User: The target is a DUF3572 domain-containing protein.

Target sequence: MPFSADRAEVLGLKALTWLAGNEELLPIFLGSSGASLSDLRDRVNDPEFLGAVLDFLLMDDSWVMAFCDHEGVPYPSLVEARATLPGGEQVHWT

Starting minibinder: QNNPKSEAELKREFLREIRKVYQKYKNADESPEARREFKRALANIFDRFGPLLSGGEDPKERKRARKAFRKALRKRLRKRLKKKA

Computed backbone of the complex, before any changes:
């Protein structure tokens, strides 16, 4: 079955929540994205931002495994969710 | 009134609230209503704690984090190119 946009957003929200609770990774994510913690208030409503959260996790296999194992979801689910959220088909970095 | 709470105490409260939201929504269904509640709960936490924890605005830390992110991205790209060779 195709990964729905609703499912992809939920996984993105869970990833953001897991990341926000990770004292080591949260500052790295905020710094890399240029966002402040205050900015996240509005960005949780933006599917493109949720896609960027998944992009961050997908940069490191150990982060993907830690999150997916914690969530009890298959590793391919993260990739599928990213592909479903806005910007997931774009491979260029600009 | 002075700011009686230390940054460390505020960070602990933030993490506690994040943990509560995580526990509440870790098994959340995918309905529009559940997603809206999840988004609202997260937004409330970020709104409440964001201004108080804006200490992450240190330029050196942001620059270091951005550099680390770019390094991780390049490492992943190199692994993909190696596998294709």

Advisor: Structures and outcomes here are computed rather than measured, with each change judged by how a model rates the interface.

User: The first trial makes the binder replacements Tyr22Gln and Leu81Tyr. What happens?

Advisor: Tyr22 lies against target Thr17 and hydrogen-bonds to His70 and Glu71; Leu81 has no stable contact. Predicted affinity increases, making this the reference, the design that subsequent replacements build on. Gln22 still touches target Thr17 and His70 but lacks the hydrogen bonds, and Tyr81 adds no contact, so the gain has no obvious explanation.

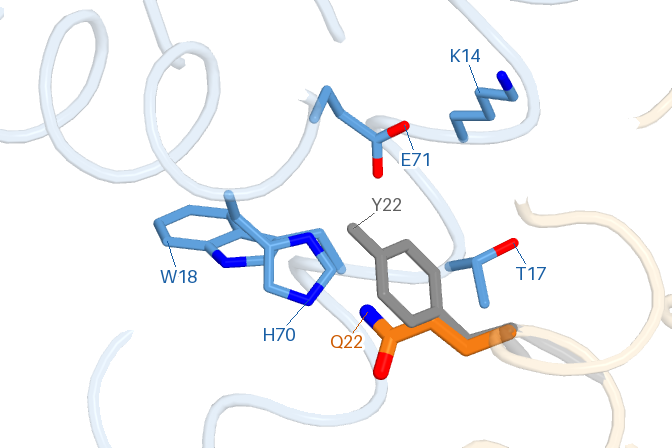
Tyr22Gln near target Thr17, His70 and Glu71, with the old side chain gray, the new one orange and target residues blue. Here and below, any dashes link polar atoms that lie close in one sampled model; the discussion ignores those that don't recur across predictions.

User: What about Tyr25His, Leu42Pro and Arg80Lys?

Advisor: Leu42, in the binder's second helix, contacts target Leu13, Thr17 and Val44. Tyr25 grazes target Lys14, and Arg80 has no steady partner. The modelled interaction gets weaker, so the reference stays. Pro42 retains only target Leu13. Proline probably strains the helix as well as losing packing, though its effect is not isolated.

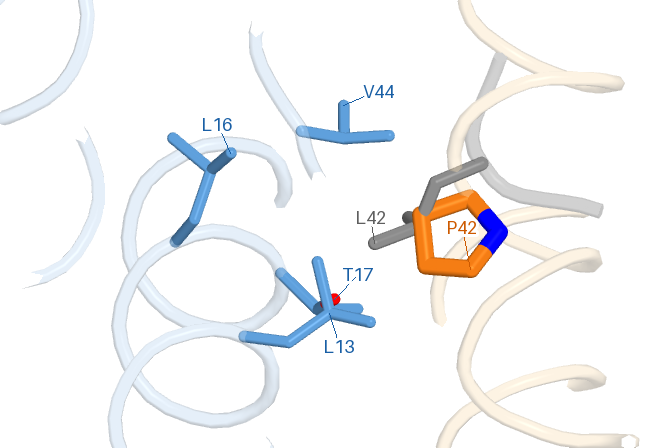
Leu42Pro with target Leu13, Thr17 and Val44.

User: And Glu30Gln, Phe38Ser and Ala72Ile?

Advisor: Glu30, in a binder loop, touches target Asp6 and Val10 and forms a salt bridge with Arg7. Phe38 rests on target Leu13 and Lys14, while Ala72 is unengaged. This is a poorer predicted binder and is dropped. Gln30 loses the salt bridge and Ser38 hardly reaches target Leu13, losses that seem to outweigh Ile72's new contacts with target Met59 and Trp63.

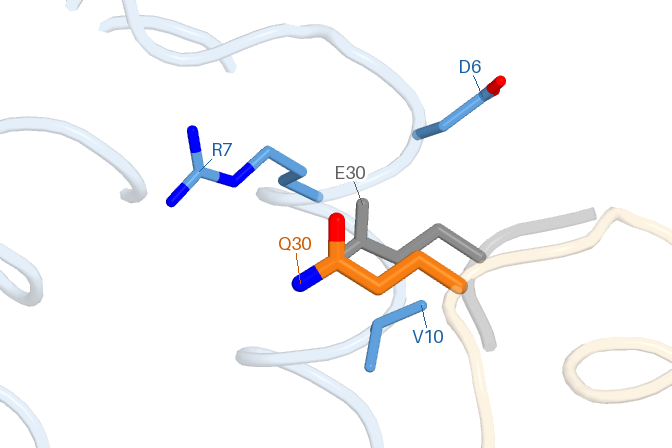
Glu30Gln with target Asp6, Arg7 and Val10.

User: What do Ser54Asp and Ala65Ser do?

Advisor: Ser54, in the second helix, only brushes target Ser36, Leu37 and Ser38, as Ala65 does target Pro27 and Gly31. The pair is predicted to improve binding and enters the reference. Asp54 hydrogen-bonds to both target serines and to the backbone of Leu37 and Ser38. A carboxylate suits the exposed backbone NH groups where a helix begins, which likely explains the gain, since Ser65 makes no lasting contact.

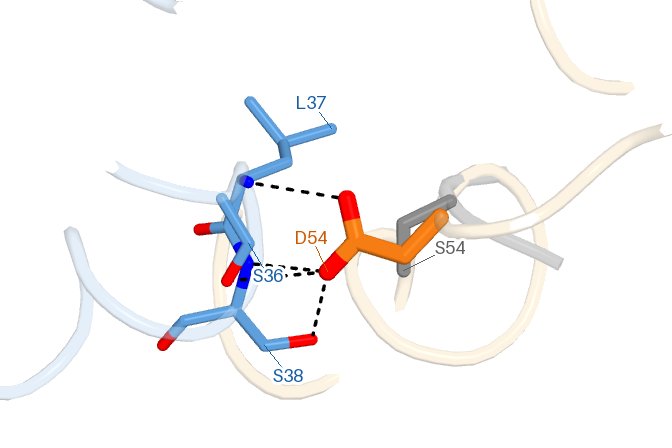
Ser54Asp beside target Ser36, Leu37 and Ser38.

User: How about Lys26Phe, Phe38Gly and Glu61Gly?

Advisor: Lys26 hydrogen-bonds through its backbone to target Lys14, Phe38 covers target Leu13 and Lys14, and Glu61 has no steady partner. Predicted affinity decreases, and the reference stands. Phe26 keeps the backbone bond and reaches target Leu13, but Gly38 loses its contacts. Trading a packed ring for flexible glycine within a helix is the likeliest cost.

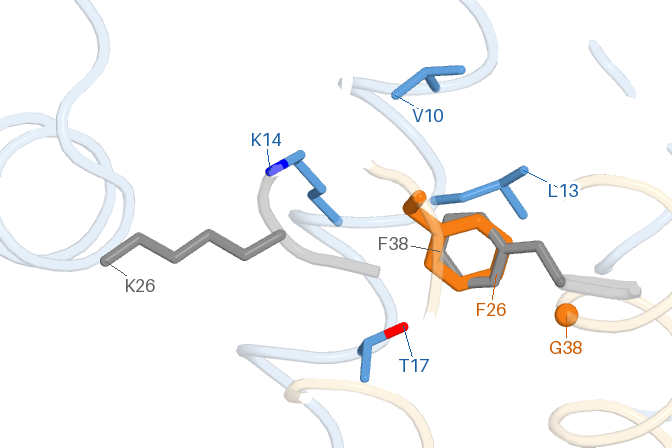
Lys26Phe and Phe38Gly near target Leu13 and Lys14, with the old binder laid onto the new pose.

User: What follows from Arg19Leu, Leu42Trp and Phe49Met?

Advisor: Leu42 sits against target Thr17 and Val44, Phe49 skims target Leu37, and Arg19 is unengaged. The modelled interaction gets much weaker, so none is kept. Trp42 adds contacts with target Leu16, Ala20 and Leu40, including a hydrogen bond to the Leu40 backbone. However, the binder shifts, and its Phe46 loses target Leu16 and Ala20. The bulky indole appears to crowd its neighbor out.

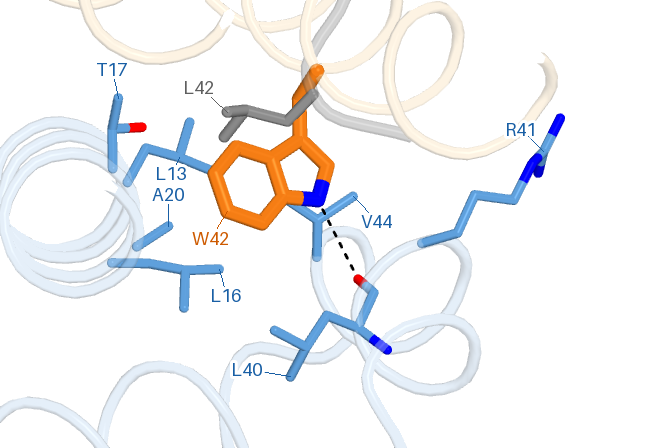
Leu42Trp among target Leu16, Thr17, Ala20, Leu40 and Val44.

User: And Lys26Asp with Phe46Gln?

Advisor: Lys26 has its backbone bond to target Lys14. Phe46, in the second helix, nestles among target Leu16, Ala20, Leu37, Leu40, Arg41 and Val44. By the model, this design is far less likely to bind, and it is discarded. No reliable placement emerges, so new contacts cannot be described. Polar glutamine probably suits this largely hydrophobic pocket poorly, although Asp26 may contribute.

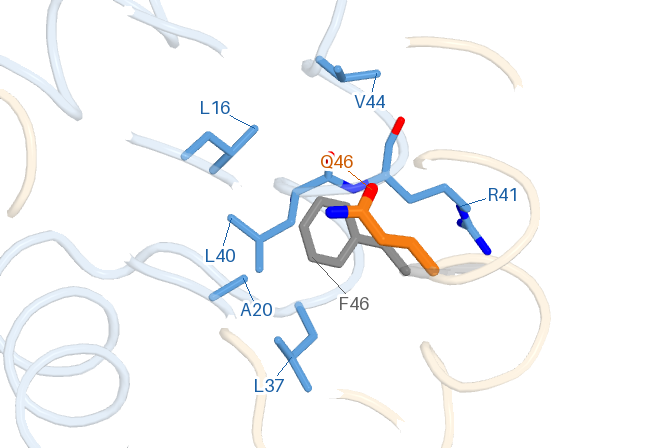
Phe46Gln with target Leu16, Ala20, Leu37, Leu40, Arg41 and Val44.

User: What about Gly50Ile, Ala68Ser and Lys75Asn?

Advisor: Gly50 lightly touches target Leu37 and Ser38; the other two lack stable contacts. The trial is predicted to impair binding, leaving the reference unchanged. Ile50 meets target Leu37 and Leu40, but binder Phe14 loses target Leu26 and Leu37, and binder Ile18 loses target Ala20. Added bulk here may lever the first helix away.

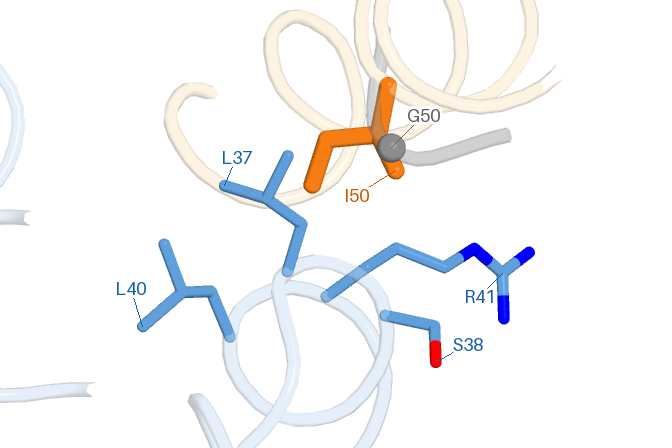
Gly50Ile near target Leu37, Ser38 and Leu40.

User: How do Glu30Gly and Arg35Leu fare?

Advisor: Glu30 contacts target Asp6, Arg7 and Val10, while Arg35 touches target Val10 and forms salt bridges with Asp6 and Glu9. Predicted affinity is about the same, and the reference is retained. Gly30 makes only faint contact, and Leu35 keeps the arginine's packing partners without the salt bridges. Those charge pairs may add little, perhaps because water competes for them.

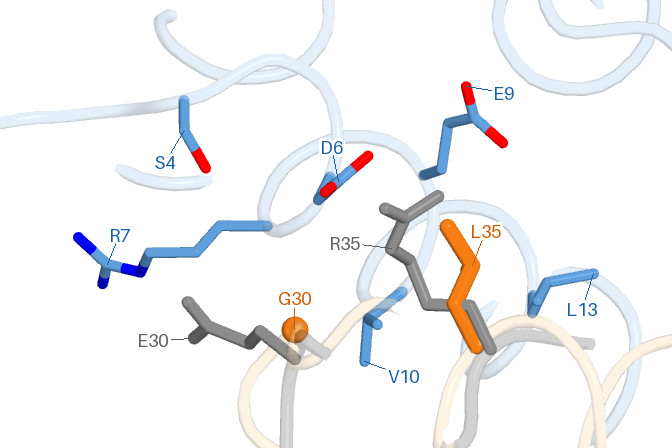
Arg35Leu and Glu30Gly with target Asp6, Arg7, Glu9 and Val10.

User: And Phe38Tyr, Lys75Tyr and Arg76Phe?

Advisor: Phe38 lies on target Leu13 and Lys14. In the binder's third helix, Lys75 is unengaged and Arg76 grazes target Met59. The modelled interaction holds roughly level, so these are not adopted. Tyr38 preserves the packing and hydrogen-bonds to target Thr17 and the Leu13 backbone, while Phe76 brushes target Asp60 and Trp63. The ring at binder position 38 seems to matter more than an added hydroxyl.

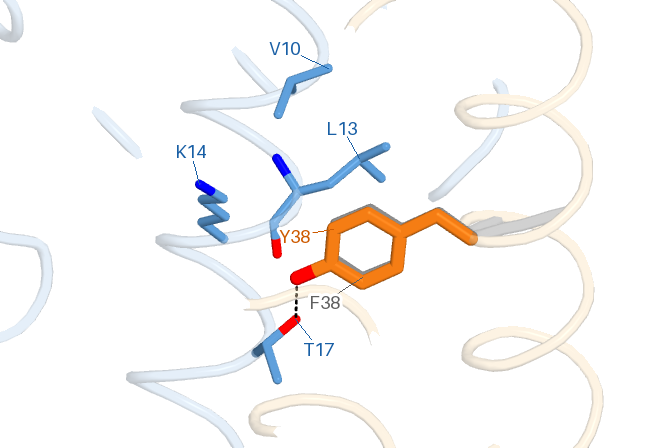
Phe38Tyr beside target Leu13, Lys14 and Thr17.

User: What happens with Ala43Lys, Pro51Met and Arg76Leu?

Advisor: Ala43 rests against target Arg41; Pro51 and Arg76 just reach target Ser38 and Met59, respectively. The result is a poorer predicted binder and is set aside. Lys43 contacts target Arg41 and Val44, Met51 remains marginal, and Leu76 settles on target Met59. Placing lysine beside arginine may cause repulsion, but the contacts show no clear loss.

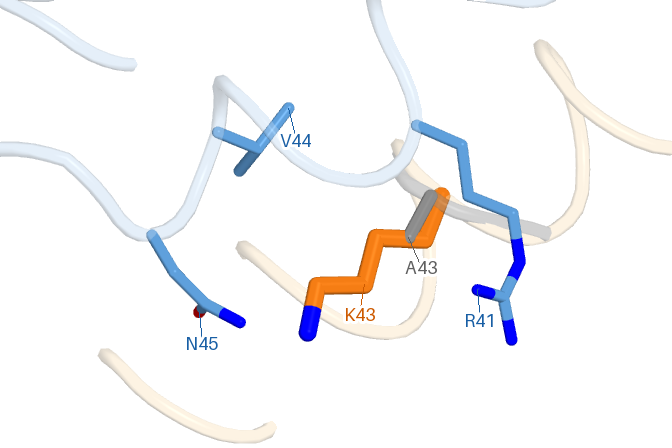
Ala43Lys with target Arg41, Val44 and Asn45.

User: What about Glu30Gly with Arg76Ala?

Advisor: Glu30 meets target Asp6, Arg7 and Val10, and Arg76 skims target Met59. Predicted affinity is essentially unchanged, and the reference stays. Gly30 and Ala76 make only glancing contacts, suggesting that neither original side chain contributes much. That points toward Phe38Ser, rather than Glu30Gln, as the main cost when those two came together.

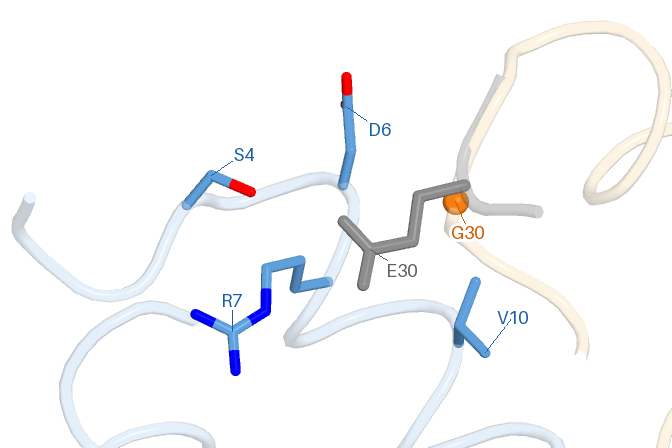
Glu30Gly near target Asp6, Arg7 and Val10.

User: And Ile18Glu with Ala43Ile?

Advisor: Ile18, in the first helix, presses against target Thr17 and Ala20, and Ala43 against target Arg41. Predicted affinity decreases sharply, and both are dropped. Glu18 loses target Ala20 and binder Gln22 loses target His70, although Ile43 gains target Val44. Partly burying a charge where a hydrophobic side chain fitted is the probable penalty.

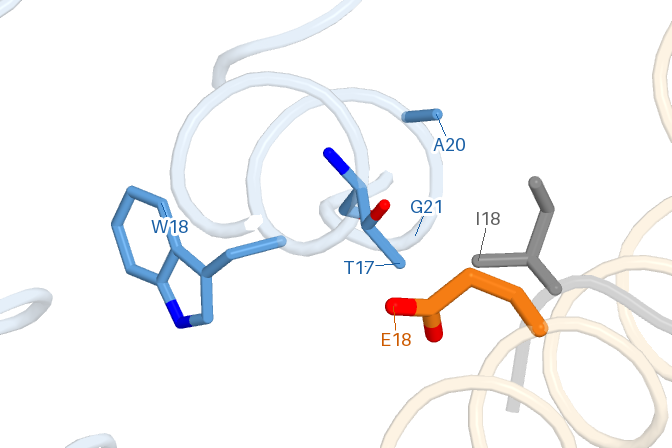
Ile18Glu beside target Thr17 and Ala20.

User: What do Gln22Glu and Asp54Glu do?

Advisor: Gln22 touches target Thr17 and His70, while Asp54 hydrogen-bonds along target Ser36 to Ser38. By the model, this design is about as likely to bind as the reference, which stands. Glu54 preserves those hydrogen bonds, so either carboxylate appears to serve. Glu22 gains a hydrogen bond to target His70 but approaches the like-charged Glu71, and these effects may cancel.

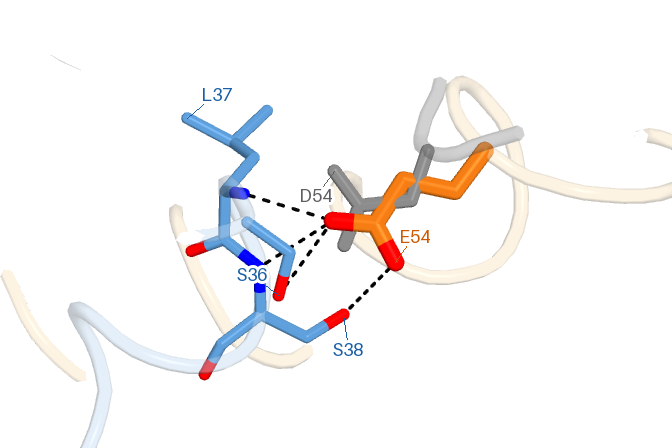
Asp54Glu with target Ser36, Leu37 and Ser38.

User: How about Leu42Ile and Leu53Val?

Advisor: Leu42 contacts target Thr17 and Val44, and Leu53 contacts target Leu37. The pair is predicted to impair binding and is not kept. Both new residues retain those partners, but binder Gln22, Arg35 and Lys39 lose packing against target His70, Glu9 and Val44, respectively. Isoleucine and valine branch close to the backbone and favor helices less than leucine, which may subtly alter the fit.

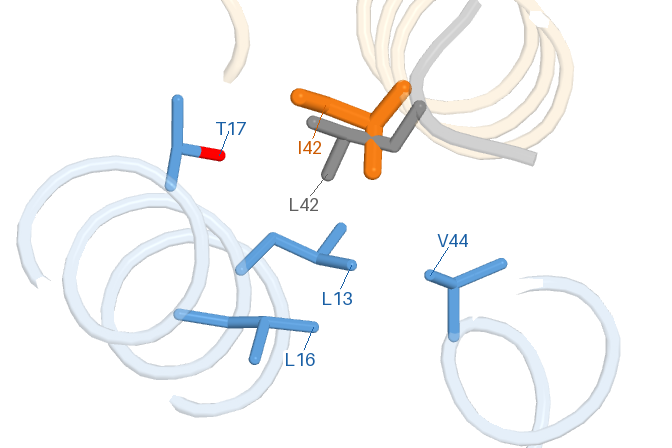
Leu42Ile near target Thr17 and Val44.

User: And Arg19Val, Phe46Met and Lys83Arg?

Advisor: Only Phe46 steadily touches the target, filling its hydrophobic pocket. The modelled interaction gets weaker, so the reference remains. Met46 keeps target Leu40 and Arg41 but loses Leu16, Ala20, Leu37 and Val44. Hydrophobicity alone seems insufficient, as a slender chain covers less of the pocket than a ring.

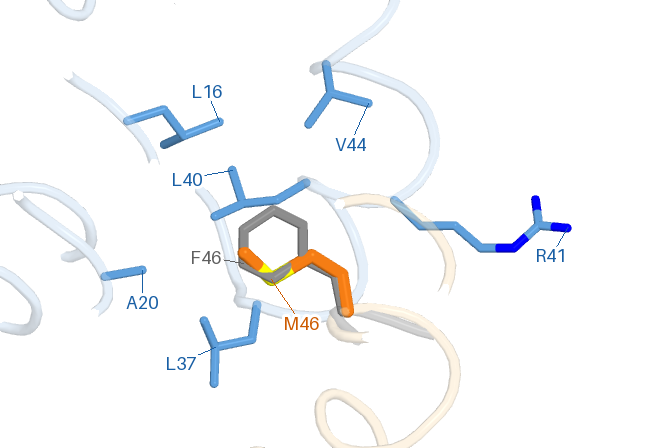
Phe46Met among target Leu16, Ala20, Leu37, Leu40, Arg41 and Val44.

User: What about Ala43Glu, Ser65Val and Arg76Tyr?

Advisor: Ala43 touches target Arg41, Ser65 has no steady partner, and Arg76 grazes target Met59. This is a better predicted binder and becomes the reference. Glu43 stays against target Arg41 and hydrogen-bonds to Asn45, while Val65 is unengaged. Tyr76 lies against target Ile28 and Trp63 and hydrogen-bonds to Asp60, and binder Phe69 trades target Ser32 for Pro27 and Leu30. Both the complementary charge and the reseated third helix may help; their shares are not separated.

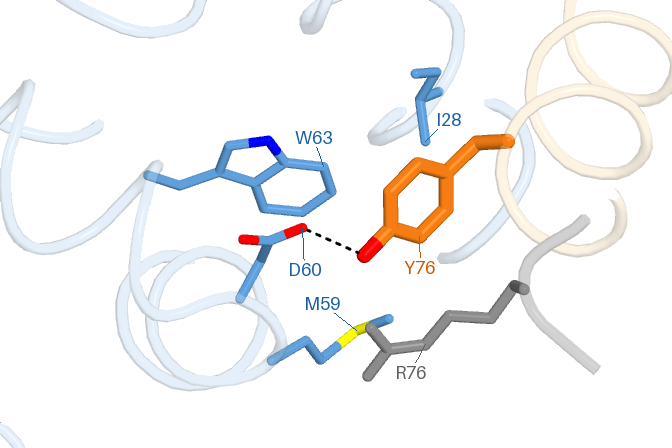
Arg76Tyr near target Ile28, Met59, Asp60 and Trp63, with the old binder laid onto the new pose.

User: Which design is best overall?

Advisor: The latest reference, a far better predicted binder than the start, with a confidently modelled interface. It carries Tyr22Gln, Ala43Glu, Ser54Asp, Ala65Val, Arg76Tyr and Leu81Tyr.

Final sequence: QNNPKSEAELKREFLREIRKVQQKYKNADESPEARREFKRALENIFDRFGPLLDGGEDPKERKRVRKAFRKALRKYLRKRYKKKA

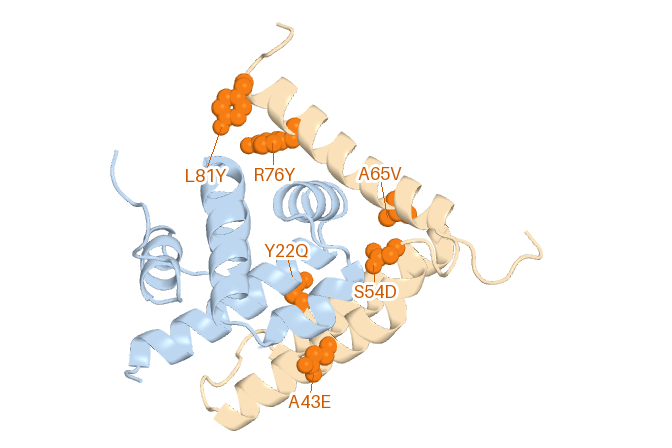
The final complex, with the target pale blue, the binder pale orange and side chains that differ from the start as orange spheres.

User: What does this target want from a binder?

Advisor: Because replacements come in groups, individual preferences are inferred. The predictions favor a hydrophobic center on the binder: Phe46 in the pocket around target Leu16, Ala20 and Leu37, Ile18 against target Thr17 and Ala20, leucine at 42, and an aromatic ring at 38.

Around it, they favor a carboxylate at binder position 54 for target Ser36 to Ser38, glutamate at 43 beside target Arg41 and Asn45, and tyrosine at 76 near target Asp60 and Trp63. Glutamine or glutamate serves at binder position 22, and the charges at 30 and 35 appear dispensable.

On the binder, they disfavor a negative charge at 18, tiny residues at 38, proline, tryptophan or isoleucine at 42, lysine at 43, losing the ring at 46, and bulk at 50.